# Side-chain substitutions in a nanobody designed against an oyster perlucin-like protein

The target is a perlucin-like protein from Crassostrea virginica, possibly just one domain of it: MCKPGWLKHERHCYFFNQTGNTWMNARTTCEENGGSLASIRSSEENSWIVNTFLPPWNSSLCSPEWWNCCQCWIGGNDMYEEGTFTWTSDNNTFGFVNWYPYEPSDTNNQDCVSICRDGHWADCSCGRVWPYICKAPTI

The starting nanobody is: QVQLQESGGGLVQAGGSLRLSCAASGNTRGVNGMGWYRQAPGKEREFVAGIFFTHPLYADSVKGRFTISRDNAKNTVYLQMNSLKPEDTAVYYCAAADIKDFEKYWGQGTQVTVSS

The two are predicted to dock like this:
Amino acid sequence: MCKPGWLKHERHCYFFNQTGNTWMNARTTCEENGGSLASIRSSEENSWIVNTFLPPWNSSLCSPEWWNCCQCWIGGNDMYEEGTFTWTSDNNTFGFVNWYPYEPSDTNNQDCVSICRDGHWADCSCGRVWPYICKAPTI
Amino acid sequence: QVQLQESGGGLVQAGGSLRLSCAASGNTRGVNGMGWYRQAPGKEREFVAGIFFTHPLYADSVKGRFTISRDNAKNTVYLQMNSLKPEDTAVYYCAAADIKDFEKYWGQGTQVTVSS
């Protein structure tokens, strides 16, 4: 069903890397392991990811700052066309979205998408080193 | 740049209440958290309460007495301070944060004085 260390949910396998990396290196690592940075296609999938992998709301686990939402990389990005977000897994635009209010910020930088502990998304500088989630089909 | 304007400080008797406001203006796109710190004379600035989007957090010393809230449309945060004690006397500073870049912005502060 899934490789050792990967967790099954529905028809997919998921892997969470707590150590983290930049978005581009995380993307590469997911691809080298037969998957991609996770796409999120429904509110149910979004909630399952948050409840399964993201740490409790607690600044000490992610950062000492109280306002840290424990960001985690997912596969959304607008690298090929500014303002048009697509998933790395299939290069399609998003159907389901769960942005924070006023996100994406659309600051004319190439932006990568993170998911926060409360399940909402923000576009962020791709060079940040954060945990990440890979997603692959079941074997 | 983000500018923060506090209001609502003042003198109050112990047991009384005050409501602080802090409005953010300028380039506020990306400001995801707002909150309050305080600094008494001769002490370090300490966290009081903050709200990240809709998720509030409180220092233990103020839980149950202070309530933080945010007006999503106005980039304004409020701190309702009830059951005030002399040890709450401090300059209260508004802070705003951008989670993307870990930037913090500070207001000029507003004095709260609680007399016994």

The nanobody starts on a site made mostly of loops. The target presents an aromatic patch of Trp57, Trp66, Trp67 and Tyr100, which meets the binder's CDR2, framework and part of CDR3. CDR3 also reaches a polar stretch that includes the target's Glu103, Asp123 and Arg128.

All structures and binding effects here are computed, and none has been measured. Numbering runs sequentially along each chain and follows no antibody scheme. Each candidate is built from the best design so far, called the working design, and compared with it.

## His55 to Arg and Lys100 to His

The binder's His55, in CDR2, packs against and hydrogen bonds to the target's Trp57. Its Lys100, in CDR3, forms salt bridges with the target's Glu103 and Asp123. Changing them to Arg and His, respectively, has essentially no effect on predicted binding.

Arg55 keeps the packing but drops the hydrogen bond. His100 gives up the salt bridges, hydrogen bonds to the target's Glu103 and touches Gln110. Exposed salt bridges often contribute little because water competes for the charges, which may explain the even trade. The starting nanobody remains the working design.

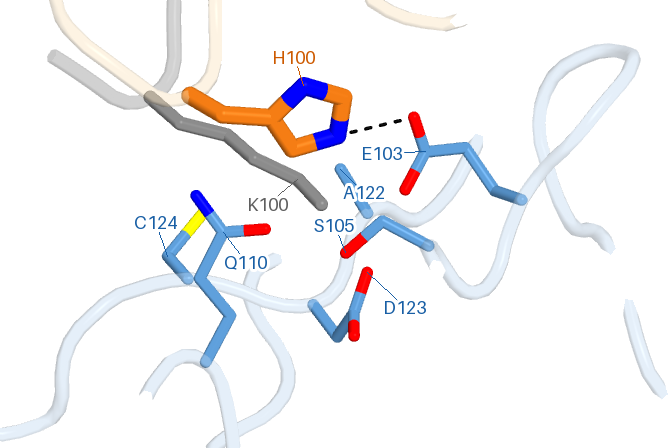
Lys100 to His, with the old side chain in gray, the new one in orange and target residues including Glu103, Gln110 and Asp123 in blue. Only one of the repeated predictions is pictured each time, with dashes for its possible hydrogen bonds; the description keeps to bonds found in a majority of the models.

## Ala97 to Val

Ala97, in the binder's CDR3, rests against the target's Trp67. Engineered into the working design, Ala97 to Val is predicted to preserve binding at about the same level.

Valine reaches the target's Trp66 as well as Trp67. A small hydrophobic branch suits indole rings, but the added contact is apparently too little to matter alone. The substitution is not kept.

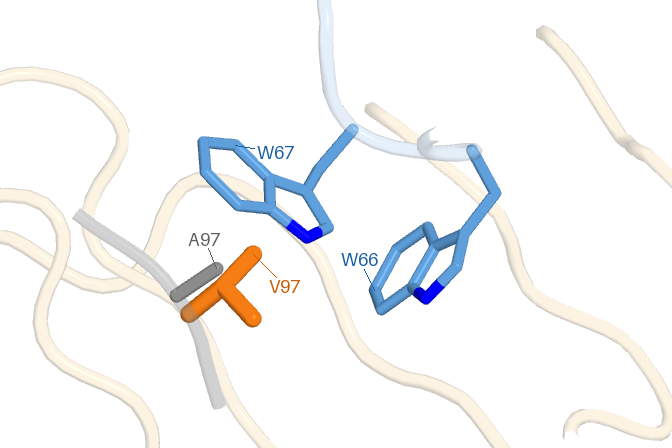
Ala97 to Val beside the target's Trp66 and Trp67.

## Ala97 to Arg

The same binder alanine, lying against the target's Trp67, now becomes a long, charged arginine. This candidate performs like the working design in the prediction.

Arg97 lies against the target's Trp66 instead, and the binder's Phe52 loses touch with Trp67. Since Ala, Val and Arg all fare similarly, the position seems tolerant in this starting pose. Alanine stays for now.

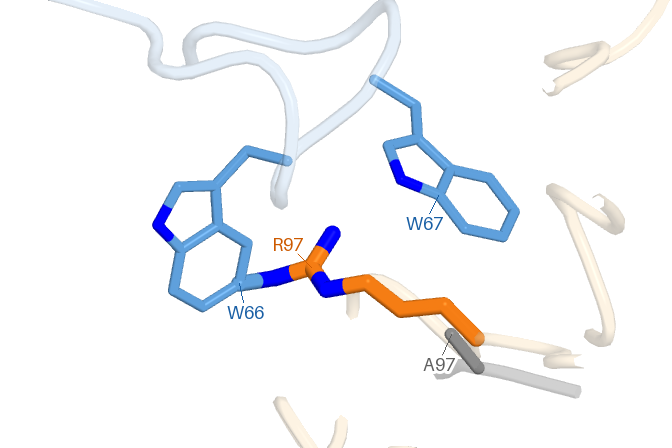
Ala97 to Arg with the target's Trp66 and Trp67.

## His55 to Arg, Ala97 to Val and Lys100 to His

This candidate combines substitutions at the binder's His55 (on the target's Trp57), Ala97 (on Trp67) and Lys100 (paired with Glu103 and Asp123). Together they improve predicted binding.

The pose shifts. Arg55 stays on the target's Trp57, Val97 spans Trp66 and Trp67, and His100 now sits against Cys124. The binder's Arg29 gains a salt bridge to the target's Asp106, while its Lys104 loses one to Glu65. These substitutions were neutral in smaller sets, so the benefit probably comes from the way the combination reseats the nanobody. All three enter the working design.

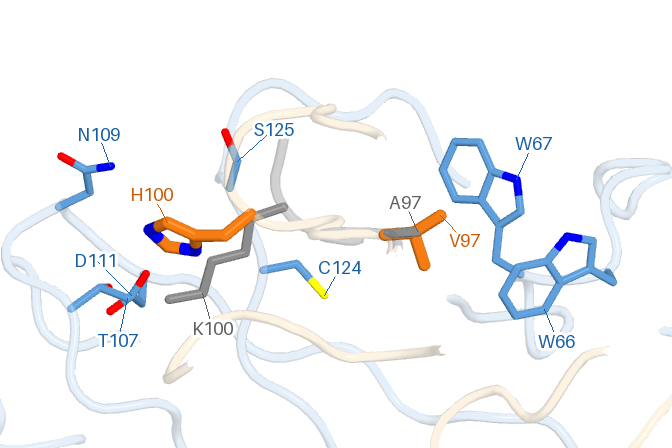
Lys100 to His and Ala97 to Val, with the old binder laid onto the new pose, near the target's Trp66, Trp67, Asp111 and Cys124.

## Asp98 to Glu

Asp98, in the binder's CDR3, has no consistent contact with the target. Lengthening it to Glu is predicted to tighten binding.

Glu98 only grazes the target's Trp67, but its neighbors settle in. The binder's His100 gains packing and a backbone-to-backbone hydrogen bond with the target's Ser125, and its Phe102 meets Trp67, although the Arg29 salt bridge drops out. The charge is unchanged, so an effect on loop shape is the likely explanation. Glu98 is carried forward.

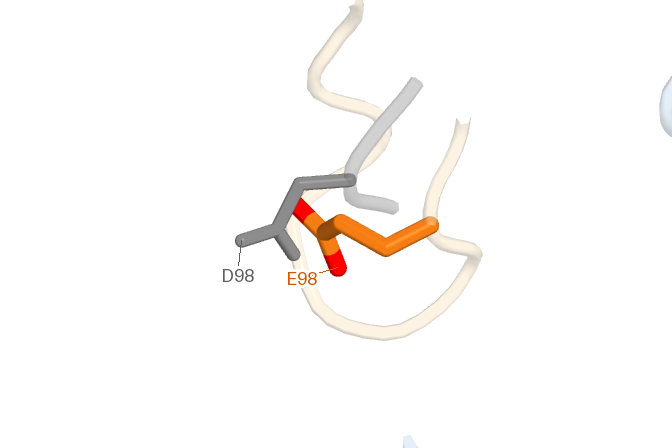
Asp98 to Glu, with no target residue close enough to be drawn.

## Ile51 to Val, Phe53 to Tyr and Asp101 to Glu

The binder's Ile51 brushes the target's Trp66, its Phe53 lies on Tyr100 and Glu103, and its Asp101 hydrogen bonds to Asn109 and Ser125. With Val, Tyr and Glu in those places, the candidate underperforms the working design in the prediction.

Val51 remains marginal, and Tyr53 packs against the target's Tyr100 and Pro101. Glu101 loses the aspartate's hydrogen bonds and makes a backbone one to the target's Arg128. An overlong side chain at 101 is a plausible cause, though this candidate cannot separate the substitutions. None is kept.

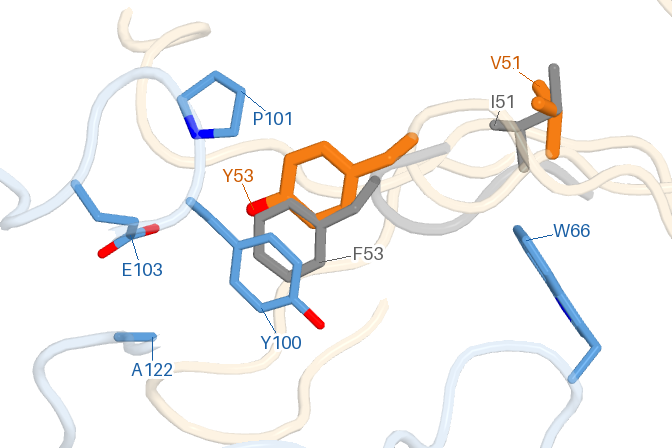
Phe53 to Tyr and Ile51 to Val near the target's Trp66, Tyr100, Pro101 and Glu103.

## Asp101 to Leu

Here the binder's Asp101, hydrogen bonded to the target's Asn109 and Ser125, is the only residue changed. Asp101 to Leu weakens predicted binding.

Leucine has a similar shape but no polar atoms in its side chain, and it just skims the target's Asn109. The binder's neighboring His100 also loses packing with Asp123 and Ser125 on the target. Taken with the Glu result, this suggests that a short hydrogen-bond acceptor helps hold the loop in place. Asp101 stays.

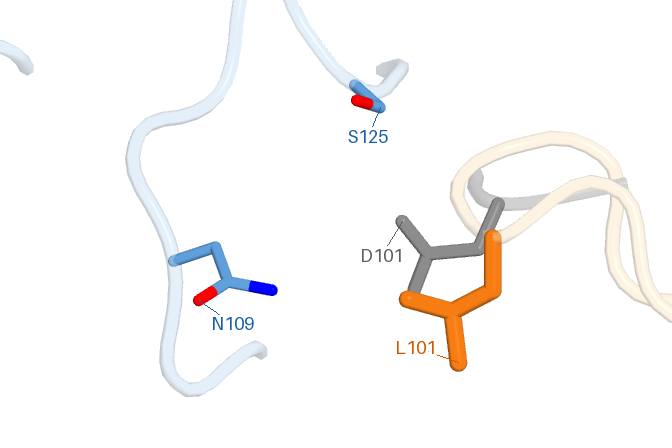
Asp101 to Leu beside the target's Asn109 and Ser125.

## Arg55 to Ile and His100 to Tyr

The binder's Arg55 lies on the target's Trp57 and hydrogen bonds to the Asn68 backbone. Its His100 hydrogen bonds to the target's Thr107, Asp111 and Ser125 while packing along Asp123 to Ser125. Introducing Ile55 and Tyr100 into the binder is predicted to loosen binding considerably.

Ile55 touches the target's Trp57 and Asp118 but cannot replace the hydrogen bond. The new tyrosine hydrogen bonds to the target's Asp111 and Asp123, yet the backbone pairing with Ser125 disappears. Its larger ring may push the loop off that strand, but either substitution could be responsible, and both are dropped.

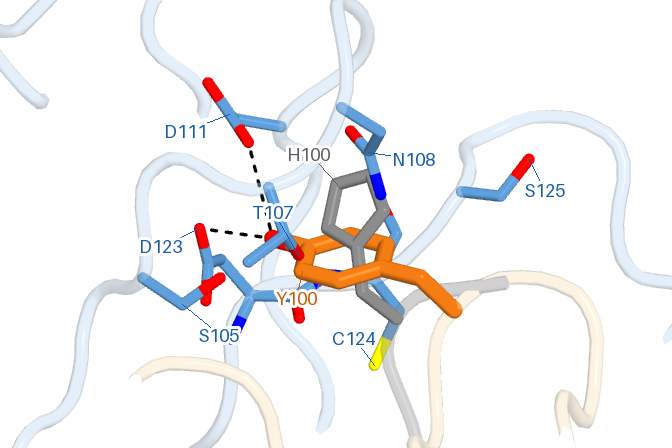
His100 to Tyr among target residues including Thr107, Asp111, Asp123, Cys124 and Ser125.

## Phe52 to Asn, Ile99 to Thr and Phe102 to Val

The binder's Phe52 covers the target's Trp66 through Cys69, its Ile99 touches Gln71, Ala122 and Cys124, and its Phe102 contacts Trp67, Arg128 and Trp130. With Asn, Thr and Val there, the candidate falls far below the working design in predicted binding.

Asn52 finds hydrogen bonds to the target's backbone at Trp67 and Asn68, but Thr99 makes only glancing contacts and Val102 retains just Trp67. The binder's His100 also loses its backbone pairing with the target's Ser125. The new polar contacts probably cannot repay so much lost hydrophobic surface. The original residues stay.

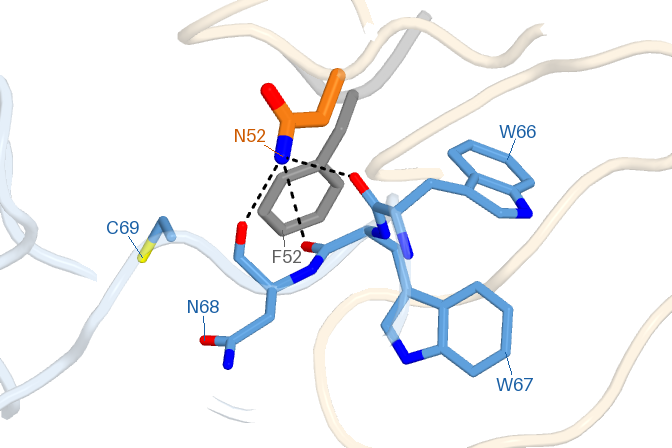
Phe52 to Asn against the target's Trp66, Trp67, Asn68 and Cys69.

## Gly50 to Arg, Phe52 to Tyr and Phe53 to His

In the binder's CDR2, Gly50 lightly touches the target's Trp66, Phe52 covers Trp66 through Cys69, and Phe53 meets Tyr100 and Glu103. Replacing them with Arg, Tyr and His greatly weakens predicted binding.

No reliable pose emerges, so there are no new contacts to interpret. Arginine in a space held by glycine could crowd the interface, but that is a guess. The working design is unchanged.

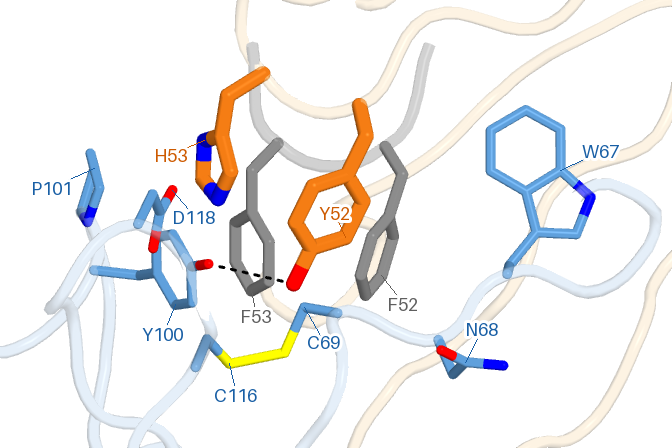
Phe52 to Tyr and Phe53 to His, with target residues including Trp67, Cys69, Tyr100 and Pro101.

## Met34 to Val

Met34, in the binder's CDR1, makes only faint contact with the target's Trp66. Built into the working design, Met34 to Val tightens predicted binding.

Valine's contact is just as faint, so direct packing does not explain the gain. Elsewhere, the binder's Glu98 gains a backbone hydrogen bond to the target's Trp67, and His100 gains a hydrogen bond to Ser125. This position usually faces into the nanobody core, where valine may adjust the support under CDR3. Val34 is kept.

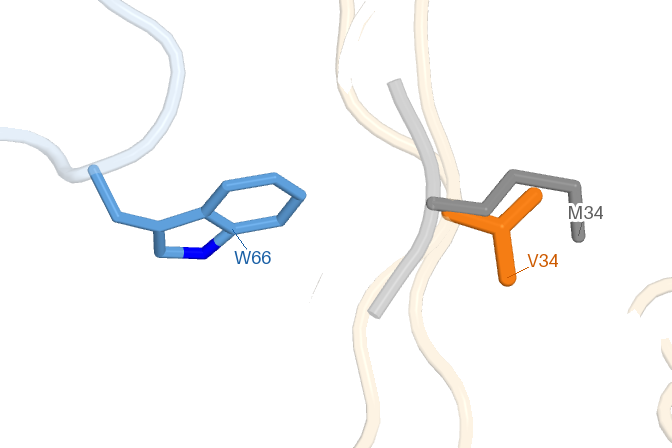
Met34 to Val near the target's Trp66.

## His100 to Lys

The binder's His100 packs against the target's Thr107, Asp111 and Asp123 to Ser125, hydrogen bonding to Asp111 and Ser125. With the original lysine restored, the candidate is predicted to underperform the working design.

Lys100 forms a salt bridge with the target's Asp111 and keeps the backbone pairing with Ser125, but its packing shrinks to Cys124. In this pose, a compact ring that both packs and hydrogen bonds seems more useful than a full charge. His100 stays.

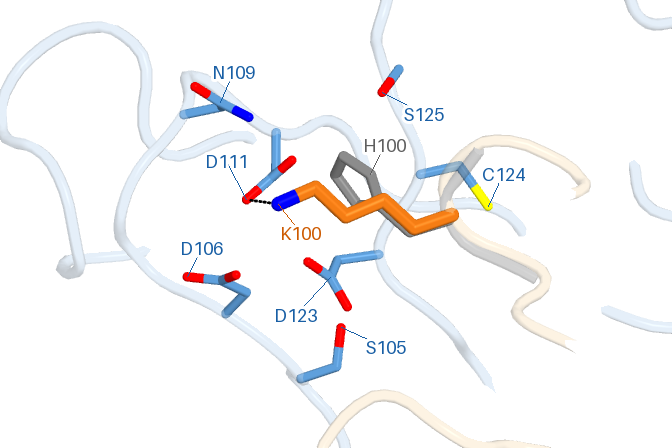
His100 to Lys among target residues including Asp111, Asp123, Cys124 and Ser125.

## Val34 to Ser and His100 to Asn

The binder's Val34 grazes the target's Trp66, while its His100 nestles between Asp111 and the Ser125 strand. Changing them to Ser and Asn sharply weakens predicted binding.

The complex has no trustworthy pose. Serine might undermine the core and asparagine might underfill the histidine's space, but their effects cannot be separated. Neither is adopted.

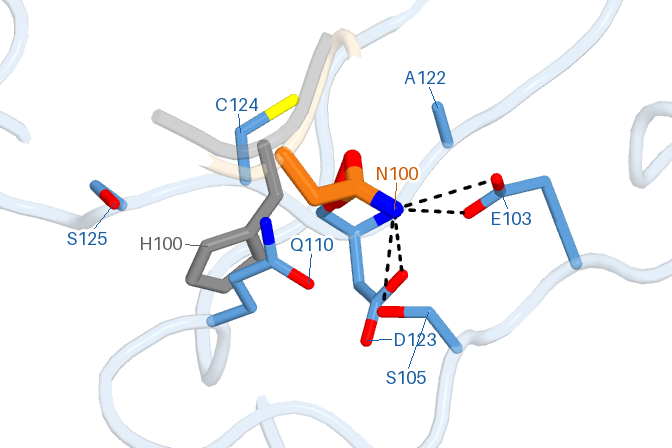
His100 to Asn with target residues including Glu103, Asp123, Cys124 and Ser125.

## Arg29 to Leu and Arg55 to Asn

In the current model, the binder's Arg29, in CDR1, again forms a salt bridge with the target's Asp106, and its Arg55 rests on Trp57. Putting Leu and Asn in their places is expected to loosen binding substantially.

Neither replacement keeps a steady hold on the target, and the binder's Glu98 loses its backbone hydrogen bond to the target's Trp67. Arginine's reach and its affinity for carboxylates and aromatic rings probably matter at one or both positions. Both arginines stay.

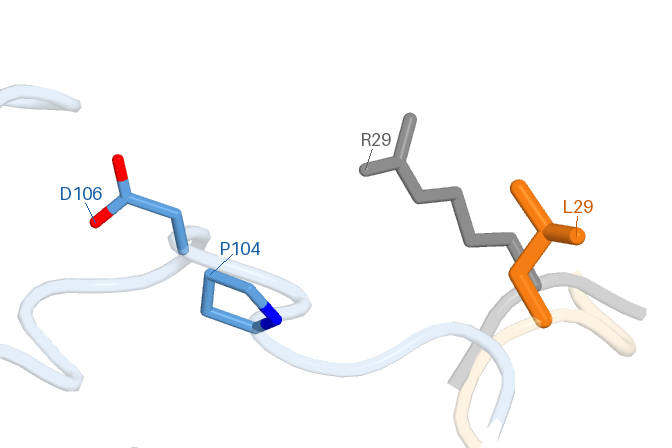
Arg29 to Leu near the target's Pro104 and Asp106.

## Phe53 to Tyr and Leu57 to Ser

The binder's Phe53 lies on the target's Tyr100 and Glu103, and its Leu57 touches Trp66. With Tyr53 and Ser57, the candidate outperforms the working design in the prediction.

Tyr53 packs against the target's Tyr100 and Pro101 and hydrogen bonds to the Pro101 backbone, while Ser57 still contacts Trp66. The binder's Gly30 also gains a backbone pairing with the target's Tyr102. The tyrosine hydroxyl may help, but Tyr53 also appeared in a weaker candidate, without that hydrogen bond, and Ser57 is never tried alone. Both are carried forward.

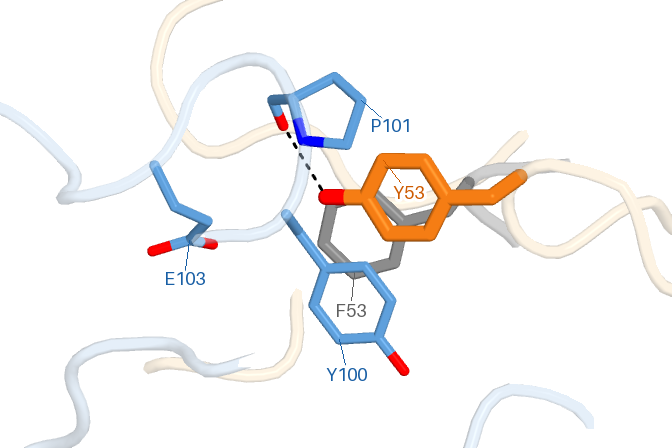
Phe53 to Tyr beside the target's Tyr100, Pro101 and Glu103.

## The resulting design and what the target favors

The best design overall is: QVQLQESGGGLVQAGGSLRLSCAASGNTRGVNGVGWYRQAPGKEREFVAGIFYTRPSYADSVKGRFTISRDNAKNTVYLQMNSLKPEDTAVYYCAAVEIHDFEKYWGQGTQVTVSS

It carries Met34 to Val, Phe53 to Tyr, His55 to Arg, Leu57 to Ser, Ala97 to Val, Asp98 to Glu and Lys100 to His. It is predicted to bind far better than the starting nanobody, with a confidently modelled interface.

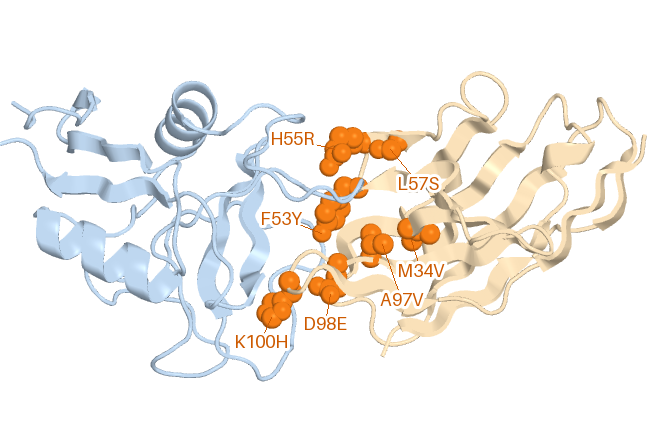
The whole final complex, with the target in pale blue, the binder in pale orange and side chains that differ from the start as orange spheres.

The predictions favor aromatic and hydrophobic cover for the target's Trp66 and Trp67, supplied by the binder's Tyr37, Phe47, Phe52, Val97 and Phe102. They also favor an aromatic ring at binder position 53 against the target's Tyr100, and long arginines at 29 and 55 reaching Asp106 and Trp57, though the evidence for these comes from grouped substitutions.

Around the target's Asp111 and Ser125, the predictions favor a close polar fit, with histidine at binder position 100, aspartate at 101 and backbone pairing to the strand. The binder's Glu98 and Val34 appear to support that fit indirectly.

In this pose, the computed results argue against lysine at binder position 100 and leucine at 101. They also argue against shrinking the hydrophobic side chains at 52, 99 and 102 together, or removing the arginines at 29 and 55 together.